Target, a polymerase beta nucleotidyltransferase domain-containing protein from the Parcubacteria group: MLNLTEEQKTRLKVVAEKYSLKFVVAHGSYATGKEHKGSDLDIAVLGIKEIPFHKQLELHGDLANIFGDNEIRELDLKELNKTDALFRYLVVRDGVLLCGNNADYEEFKAYARRDFELSKDLFDLEELLVKKQNKLLHRAYA

Starting design, a 75-residue minibinder: MREEVEKAAERLRELLEEKIEKYKDDPEVYEDYKEILDAFDKLFKKFQPKPKISDEQLETALAGLRFMIEVVKNN

Here is the predicted structure of the unmutated complex.
């Protein structure tokens, strides 16, 4: 389980301001308490706007100065503006808010959950339609 | 993308309504198409403007709608 010192929390707030982050979230094994030796420290951020790649590299460095990044525990950083629906869902399912506005994070969680659940509802409709059409086709050849 | 999804959804709804009318004297098939239309309407309500739907999900929805249109149209 990831636990931040007060100094780390203060430094994280400074980094979040520097990069205009709405929030910073731990996810994966360190968020669920299931980490093992060699597990990555998984950090996701949401910027007010998409963060350009060169700025993501700088952000990674600044976060590495706070959390560490080494061969024993690598720091993995994802910027949520450019991720797929499954990844966003997995982040919010298990995520622990480290820094940022709680209302912004709650709004993002609602978005991520609804966005992923549309896939399931769509597949359920497709399955229903195919099942019923196969039944009708069977009548035609029976 | 969103406009294309809406057009495909309207096309699928139109086809389902045509099938319901075609089979109105066949209770089993009529009820099957009514069940499909009900599930479609429930899903379509979730494509409201808020909260936002990702481009990835809009692409998935369009592909799924186009597939279902072809399945219904060929029967």
């Amino acid at each position: 389980m990831l636990n931040l010192t007060e100094e780390q929390k203060t430094r994280l707030k400074v980094v979040a301001e520097k990069y205009s982050l709405k929030f910073v979230v731990a996810h994966g094994s360190y968020a669920t308490g299931k980490e093992h030796k060699g597990s990555d420290l998984d950090i996701a951020v949401l910027g007010i706007k998409e963060i350009p790649f060169h700025k993501q590299l700088e952000l990674h460095g600044d976060l590495a100065n706070i959390f560490g990044d080494n061969e024993i525990r690598e720091l993995d950083l994802k910027e949520l503006n450019k991720t797929d629906a499954l990844f966003r869902y997995l982040v919010v399912r298990d995520g622990v808010l480290l820094c940022g506005n709680n209302a912004d994070y709650e709004e993002f969680k609602a978005y991520a959950r609804r966005d992923f659940e549309l896939s399931k509802d769509l597949f359920d409709l497709e399955e229903l339609l195919v099942k019923k059409q196969n039944k009708l086709l069977h009548r035609a050849y029976a | 993308m969103r406009e294309e999804v809406e057009k495909a959804a309207e096309r699928l709804r139109e086809l389902l309504e045509e099938k319901i009318e075609k089979y109105k004297d066949d209770p089993e098939v009529y009820e099957d198409y009514k069940e499909i239309l009900d599930a479609f309407d429930k899903l379509f309500k979730k494509f409201q403007p808020k909260p936002k739907i990702s481009d990835e999900q809009l692409e998935t929805a369009l592909a799924g709608l186009r597939f279902m249109i072809e399945v219904v149209k060929n029967n």

The site was mostly helical, with the target's leucines 118, 122, 125, 128, 129 and 136 lying among polar residues such as Arg114, Asp115, Asp121, Lys132 and Gln133. Binder helices 2 and 3 ran along this surface, and the loop between them met the Arg114 end. Throughout, residues numbered up to 75 are the binder's and higher numbers are the target's.

All structures were modeled, and every effect on binding was predicted from them rather than measured. Each mutant was built on, and compared with, the best design at that point, called the template.

## Phe47Asp

Phe47Asp left predicted binding about the same. The loop phenylalanine had only grazed target Arg114 and Leu118, and aspartate made no lasting contact. Binder Leu43 gained packing on Leu118, while Lys46 lost its salt bridge to Asp121. The ring apparently contributed little.

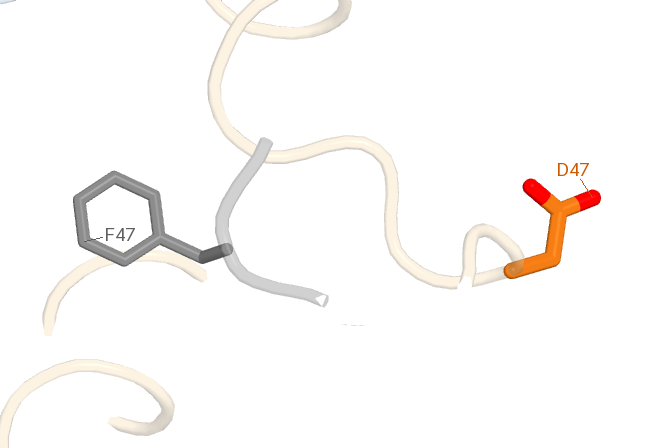
Phe47Asp, with the old side chain in gray overlaid on the new in orange; target residues, blue elsewhere, are too distant to appear. In every panel, a dashed line is a polar contact in that particular model; the text goes by what most predictions agree on, which may be fewer bonds.

## Ala39Val

Ala39Val had no clear predicted effect. In helix 2, valine packed against target Leu125 and Leu128, which alanine had scarcely reached. There was room for the larger group, but the added hydrophobic contact brought no advantage.

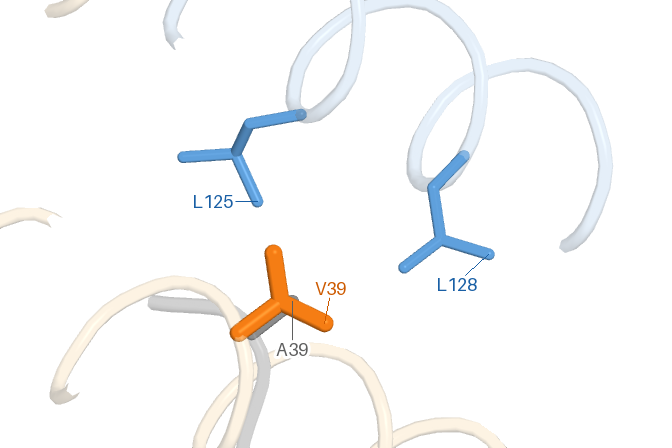
Ala39Val beside target Leu125 and Leu128.

## Gln57Asn

Computed binding held steady with Gln57Asn. The helix 3 glutamine had rested against target Asp115 and hydrogen-bonded to Ser119. The shorter amide bonded to the side chain and backbone of Asp115 instead, seemingly an even exchange.

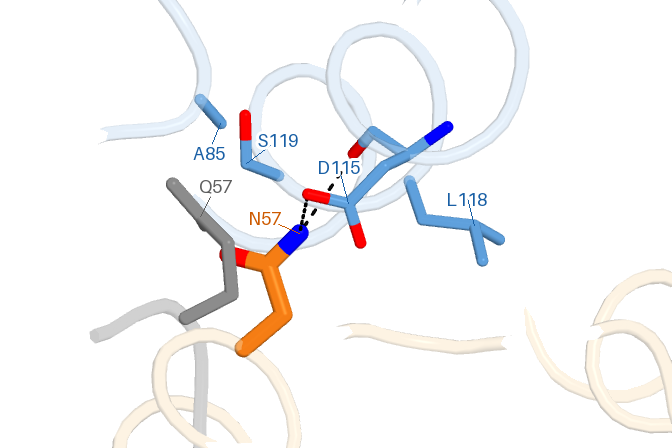
Gln57Asn with target Ala85, Asp115, Leu118 and Ser119.

## Leu43Glu/Asn75Gln

Leu43Glu/Asn75Gln came out behind in the prediction. Leu43 in helix 2 had packed against target Asp121 and Leu122, and the terminal Asn75 had hydrogen-bonded to Gln133. The mutant could not be placed reliably, so its contacts were unknown. Repulsion between Glu43 and Asp121 was plausible, but neither mutation was tested alone.

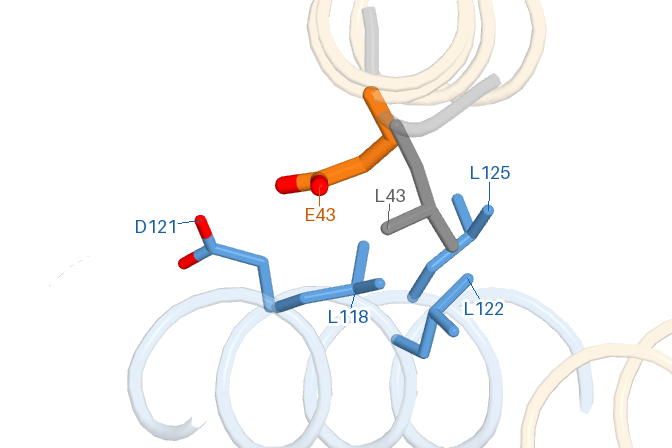
Leu43Glu with target Leu118, Asp121, Leu122 and Leu125.

## Val71Leu

With Val71Leu, predicted binding was essentially unchanged. Late in helix 3, valine had touched target Leu129 and Gln133. Leucine kept only the hydrophobic contact with Leu129, which appeared sufficient.

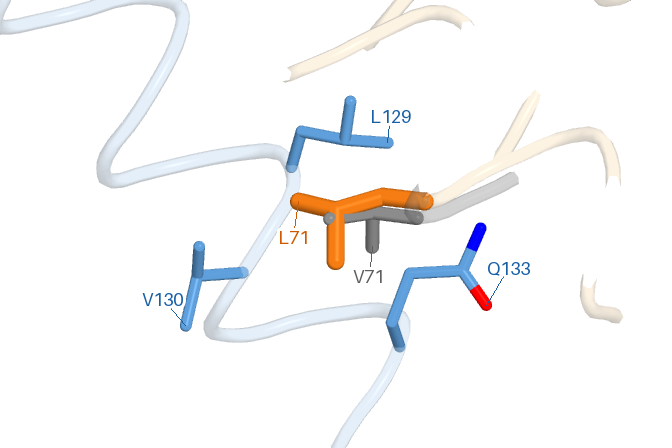
Val71Leu near target Leu129, Val130 and Gln133.

## Thr60Ile

Thr60Ile was expected neither to help nor to hurt. Both side chains merely brushed target Leu122 from helix 3, so the more hydrophobic isoleucine added no real packing.

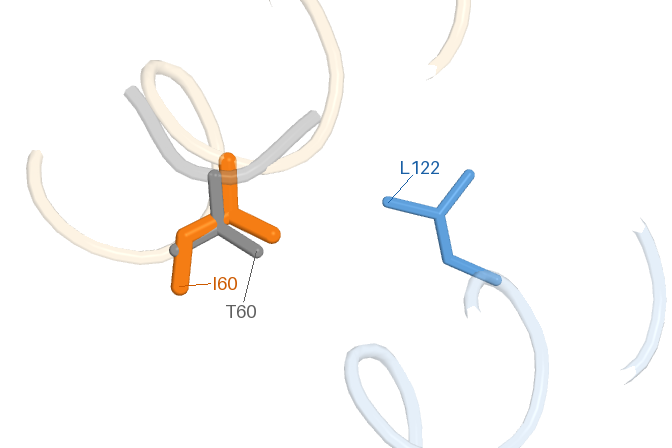
Thr60Ile next to target Leu122.

## Leu43Met

Leu43Met came out level with the template in the prediction. The flexible methionine preserved leucine's contacts with target Asp121 and Leu122 and extended to Leu125. The extra reach made little difference, and the starting design remained the template.

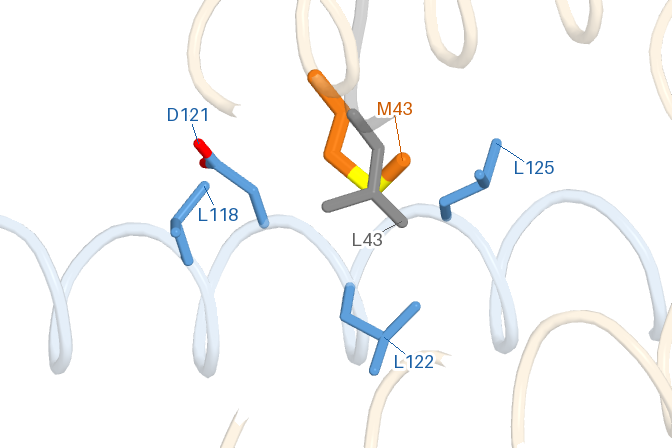
Leu43Met among target Leu118, Asp121, Leu122 and Leu125.

## Leu43Phe

Leu43Phe made predicted binding stronger, and this mutant became the template. The ring retained target Asp121 and Leu122 and added Leu118. Along helix 2, Ala39 now packed against Leu125 and Lys42 against Asp121, although the distant Asn75 lost packing on Gln133. A broad, rigid ring probably covered this leucine-rich patch better than leucine or methionine had.

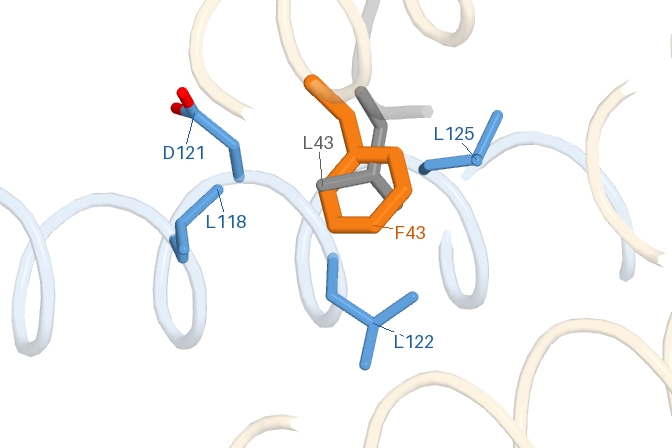
Leu43Phe facing target Leu118, Asp121, Leu122 and Leu125.

## Gln57Val

With Gln57Val, computed binding went up, and the mutation was carried forward. Valine lay against target Asp115 and Ser119, as glutamine had. Binder Glu56 and Asn75 gained packing, while Gln48 lost a backbone hydrogen bond to Arg114 and Pro51 lost contact with Ala110 and Tyr111. A compact nonpolar group may have fitted better than either amide, but these mixed changes did not establish why.

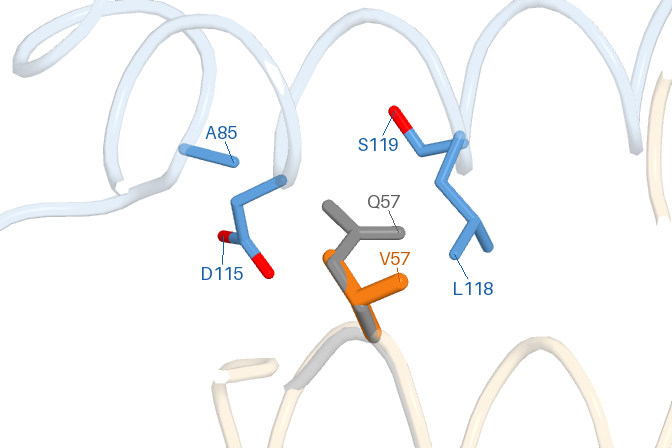
Gln57Val alongside target Ala85, Asp115, Leu118 and Ser119.

## Glu35Tyr

The predicted effect of Glu35Tyr was negative. Tyrosine kept this helix 2 position against target Leu128 but gave up the salt bridge to Lys132. Binder Val29, Ala39 and Lys42 also lost packing, suggesting that the bulky ring disturbed how the helix sat, beyond simply removing a charge.

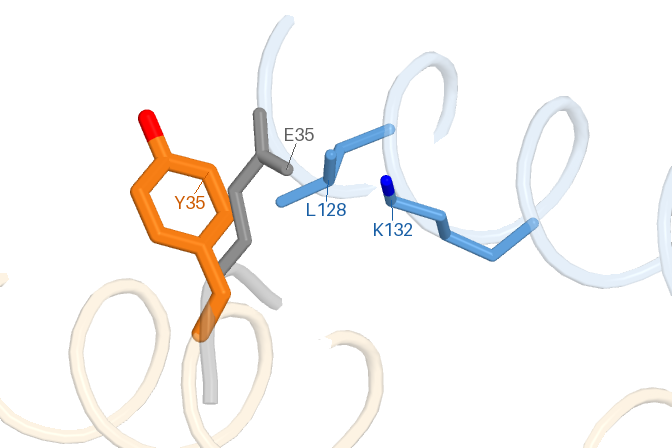
Glu35Tyr beside target Leu128 and Lys132.

## Ile53Lys

Ile53Lys made predicted binding far weaker. Like isoleucine, the loop lysine contacted target Leu118, but Val57 shifted from Ser119 to Leu118 and Thr60 picked up Phe123. Placing a charge against a hydrophobic patch may have been costly, though the contacts alone did not explain so large a drop.

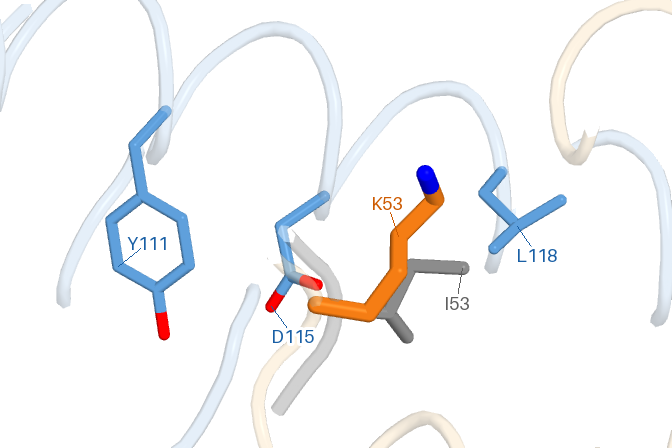
Ile53Lys with target Tyr111, Asp115 and Leu118.

## Phe47Val/Ser54Val

Phe47Val/Ser54Val, a pair of loop mutations, was expected to hurt binding. In this template Phe47 packed against target Leu118, which Val47 hardly reached. Ser54 had hydrogen-bonded to Asp115 through both backbone and hydroxyl, whereas Val54 made neither bond and leaned on Arg88. Losing those bonds was a plausible cause, although the pair did not isolate it.

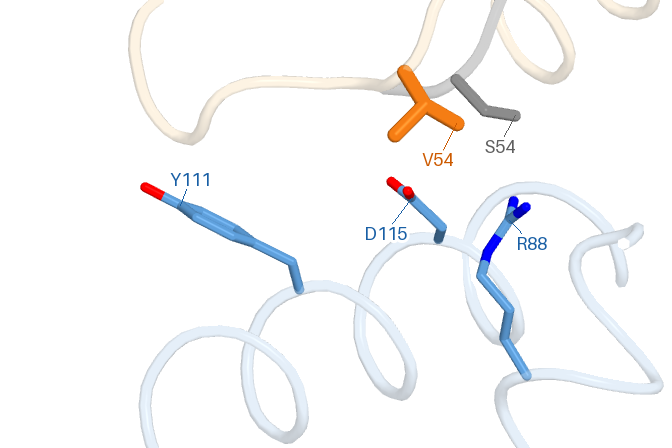
Ser54Val near target Arg88, Tyr111 and Asp115.

## Ile53Val

Ile53Val made little difference to computed binding. The smaller side chain traded packing on target Leu118 for glancing contacts with Tyr111, Asp115 and Leu118. Set beside the lysine result, this suggested that staying nonpolar mattered more here than close packing.

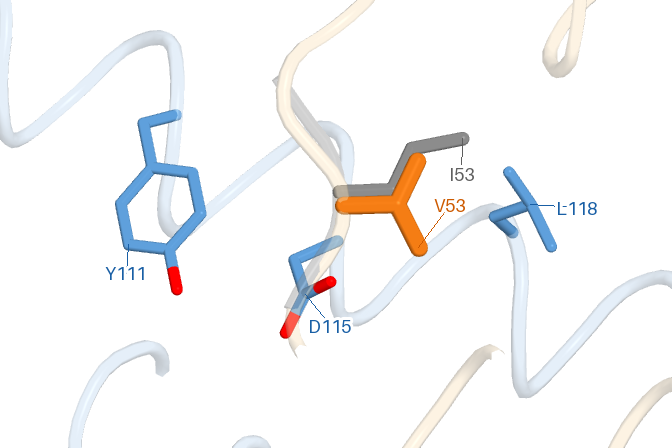
Ile53Val with target Tyr111, Asp115 and Leu118.

## Glu56Val/Gly64Val

For Glu56Val/Gly64Val, both in helix 3, computed binding went down. Val56 stayed against target Asp84 but lost glutamate's hydrogen bond to the Ala85 backbone. Val64 contacted Leu122, Phe123 and Glu126, where glycine had only skimmed Glu126, while Ala39, Lys42 and Lys46 in helix 2 each lost a contact. The missing bond, crowding at position 64 or both could have been responsible.

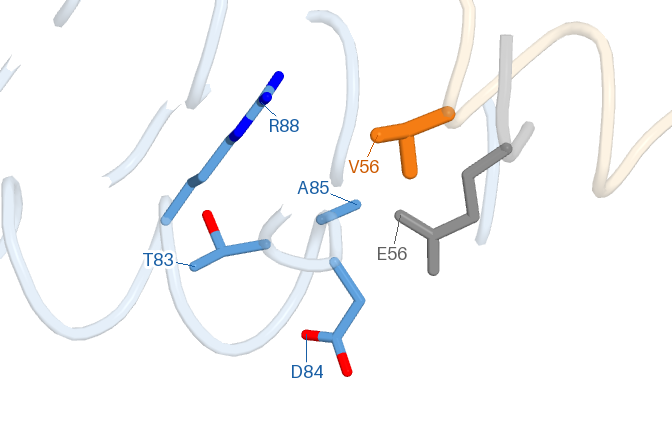
Glu56Val beside target Thr83, Asp84, Ala85 and Arg88.

## Glu35Gln/Phe47Leu

Glu35Gln/Phe47Leu came out ahead in the prediction, and both mutations entered the template. Gln35 lost the salt bridge to target Lys132 and most of its contact with Leu128, while Leu47 maintained packing on Leu118. In the loop, Gln48 regained its backbone hydrogen bond to Arg114 and Pro51 returned to Ala110, although binder Arg2 approached the likewise positive Arg114. A better-seated loop may have outweighed the electrostatic costs, but neither mutation could be credited separately.

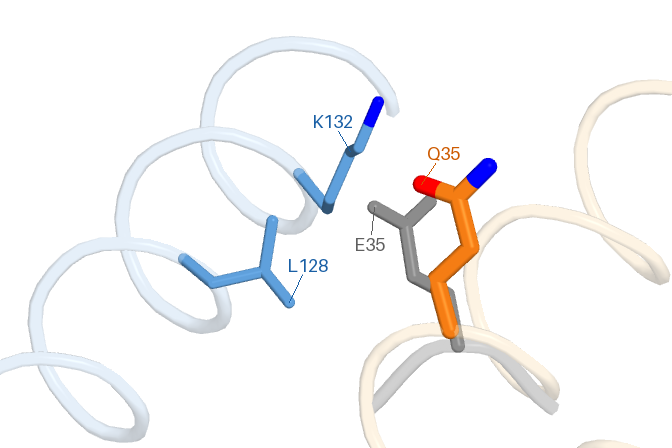
Glu35Gln next to target Leu128 and Lys132.

## Phe43Ser

With Phe43Ser, predicted binding was weaker. Serine touched target Asp121 but no longer reached Leu118 or Leu122. The Ala39 and Lys42 packing that had arrived with phenylalanine also disappeared, supporting the idea that a large hydrophobic group here helped seat helix 2.

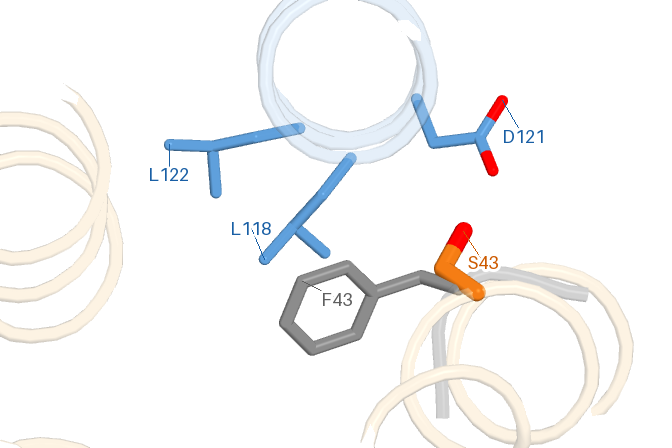
Phe43Ser facing target Leu118, Asp121 and Leu122.

## Val71Leu revisited

Repeated on the updated template, Val71Leu was again neutral in the prediction. This time leucine kept both of valine's partners, target Leu129 and Gln133, and added Val130. Either aliphatic side chain seemed adequate, and valine stayed.

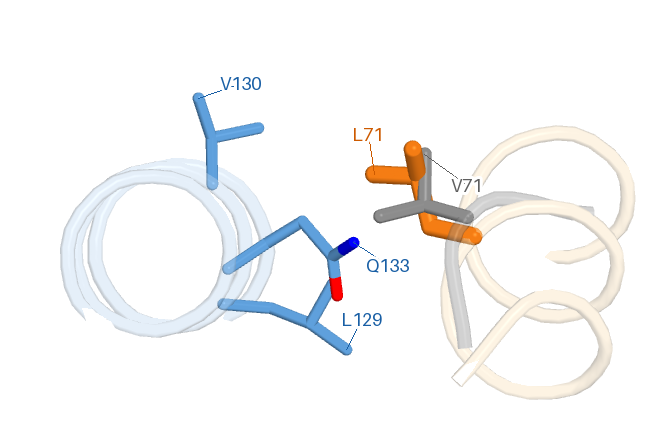
Val71Leu among target Leu129, Val130 and Gln133.

## Thr60Glu

Thr60Glu left computed binding roughly where it was and was not retained. Where threonine had made only faint contact with target Leu122, glutamate packed against it and hydrogen-bonded to Ser119. The cost of partly removing a carboxylate from water may have offset those gains.

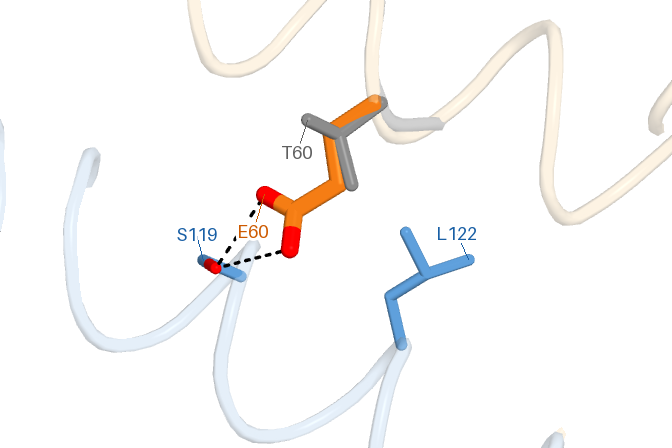
Thr60Glu with target Ser119 and Leu122.

## The resulting design

The best design overall carried Glu35Gln/Leu43Phe/Phe47Leu/Gln57Val: MREEVEKAAERLRELLEEKIEKYKDDPEVYEDYKQILDAFDKFFKKLQPKPKISDEVLETALAGLRFMIEVVKNN

It came out far ahead of the starting design in the prediction, with a confidently modeled interface.

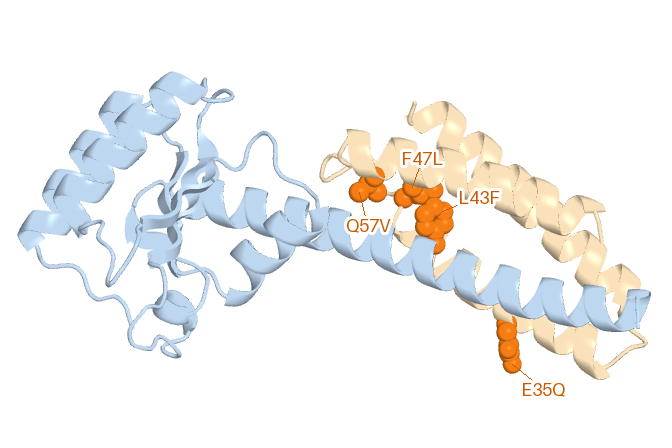
The final complex, with the target in pale blue, the binder in pale orange and the mutated side chains as orange spheres.

## What the predictions favored

The predictions favored hydrophobic cover along the target's leucines. The clearest preference was at binder position 43, where phenylalanine spanned Leu118 and Leu122 and outperformed leucine and serine, while methionine only matched leucine. They also favored a compact valine at 57 and a branched nonpolar residue at 53. Gln35 and Leu47 were favored as a pair. Ile36, Phe40, Phe67, Met68 and Val72 supplied much of the remaining modeled packing, though they were never varied.

Polar contacts bordered this core: Ser54 with target Asp115, Glu56 with the Ala85 backbone, Lys42 and Lys46 with Asp121, Asp32 with Lys132 and Lys135, and Tyr33 and Asn75 with Gln133. Their individual contributions were not isolated.

The predictions argued most strongly against lysine at 53, and also against serine at 43 and tyrosine at 35. Replacing Ser54, Glu56 or Asn75, enlarging Gly64 or placing glutamate at 43 was disfavored only within double mutants. Added contacts at 39, 60 and 71 brought no predicted gain, so matching each side chain to its patch appeared to matter more than touching more of the target.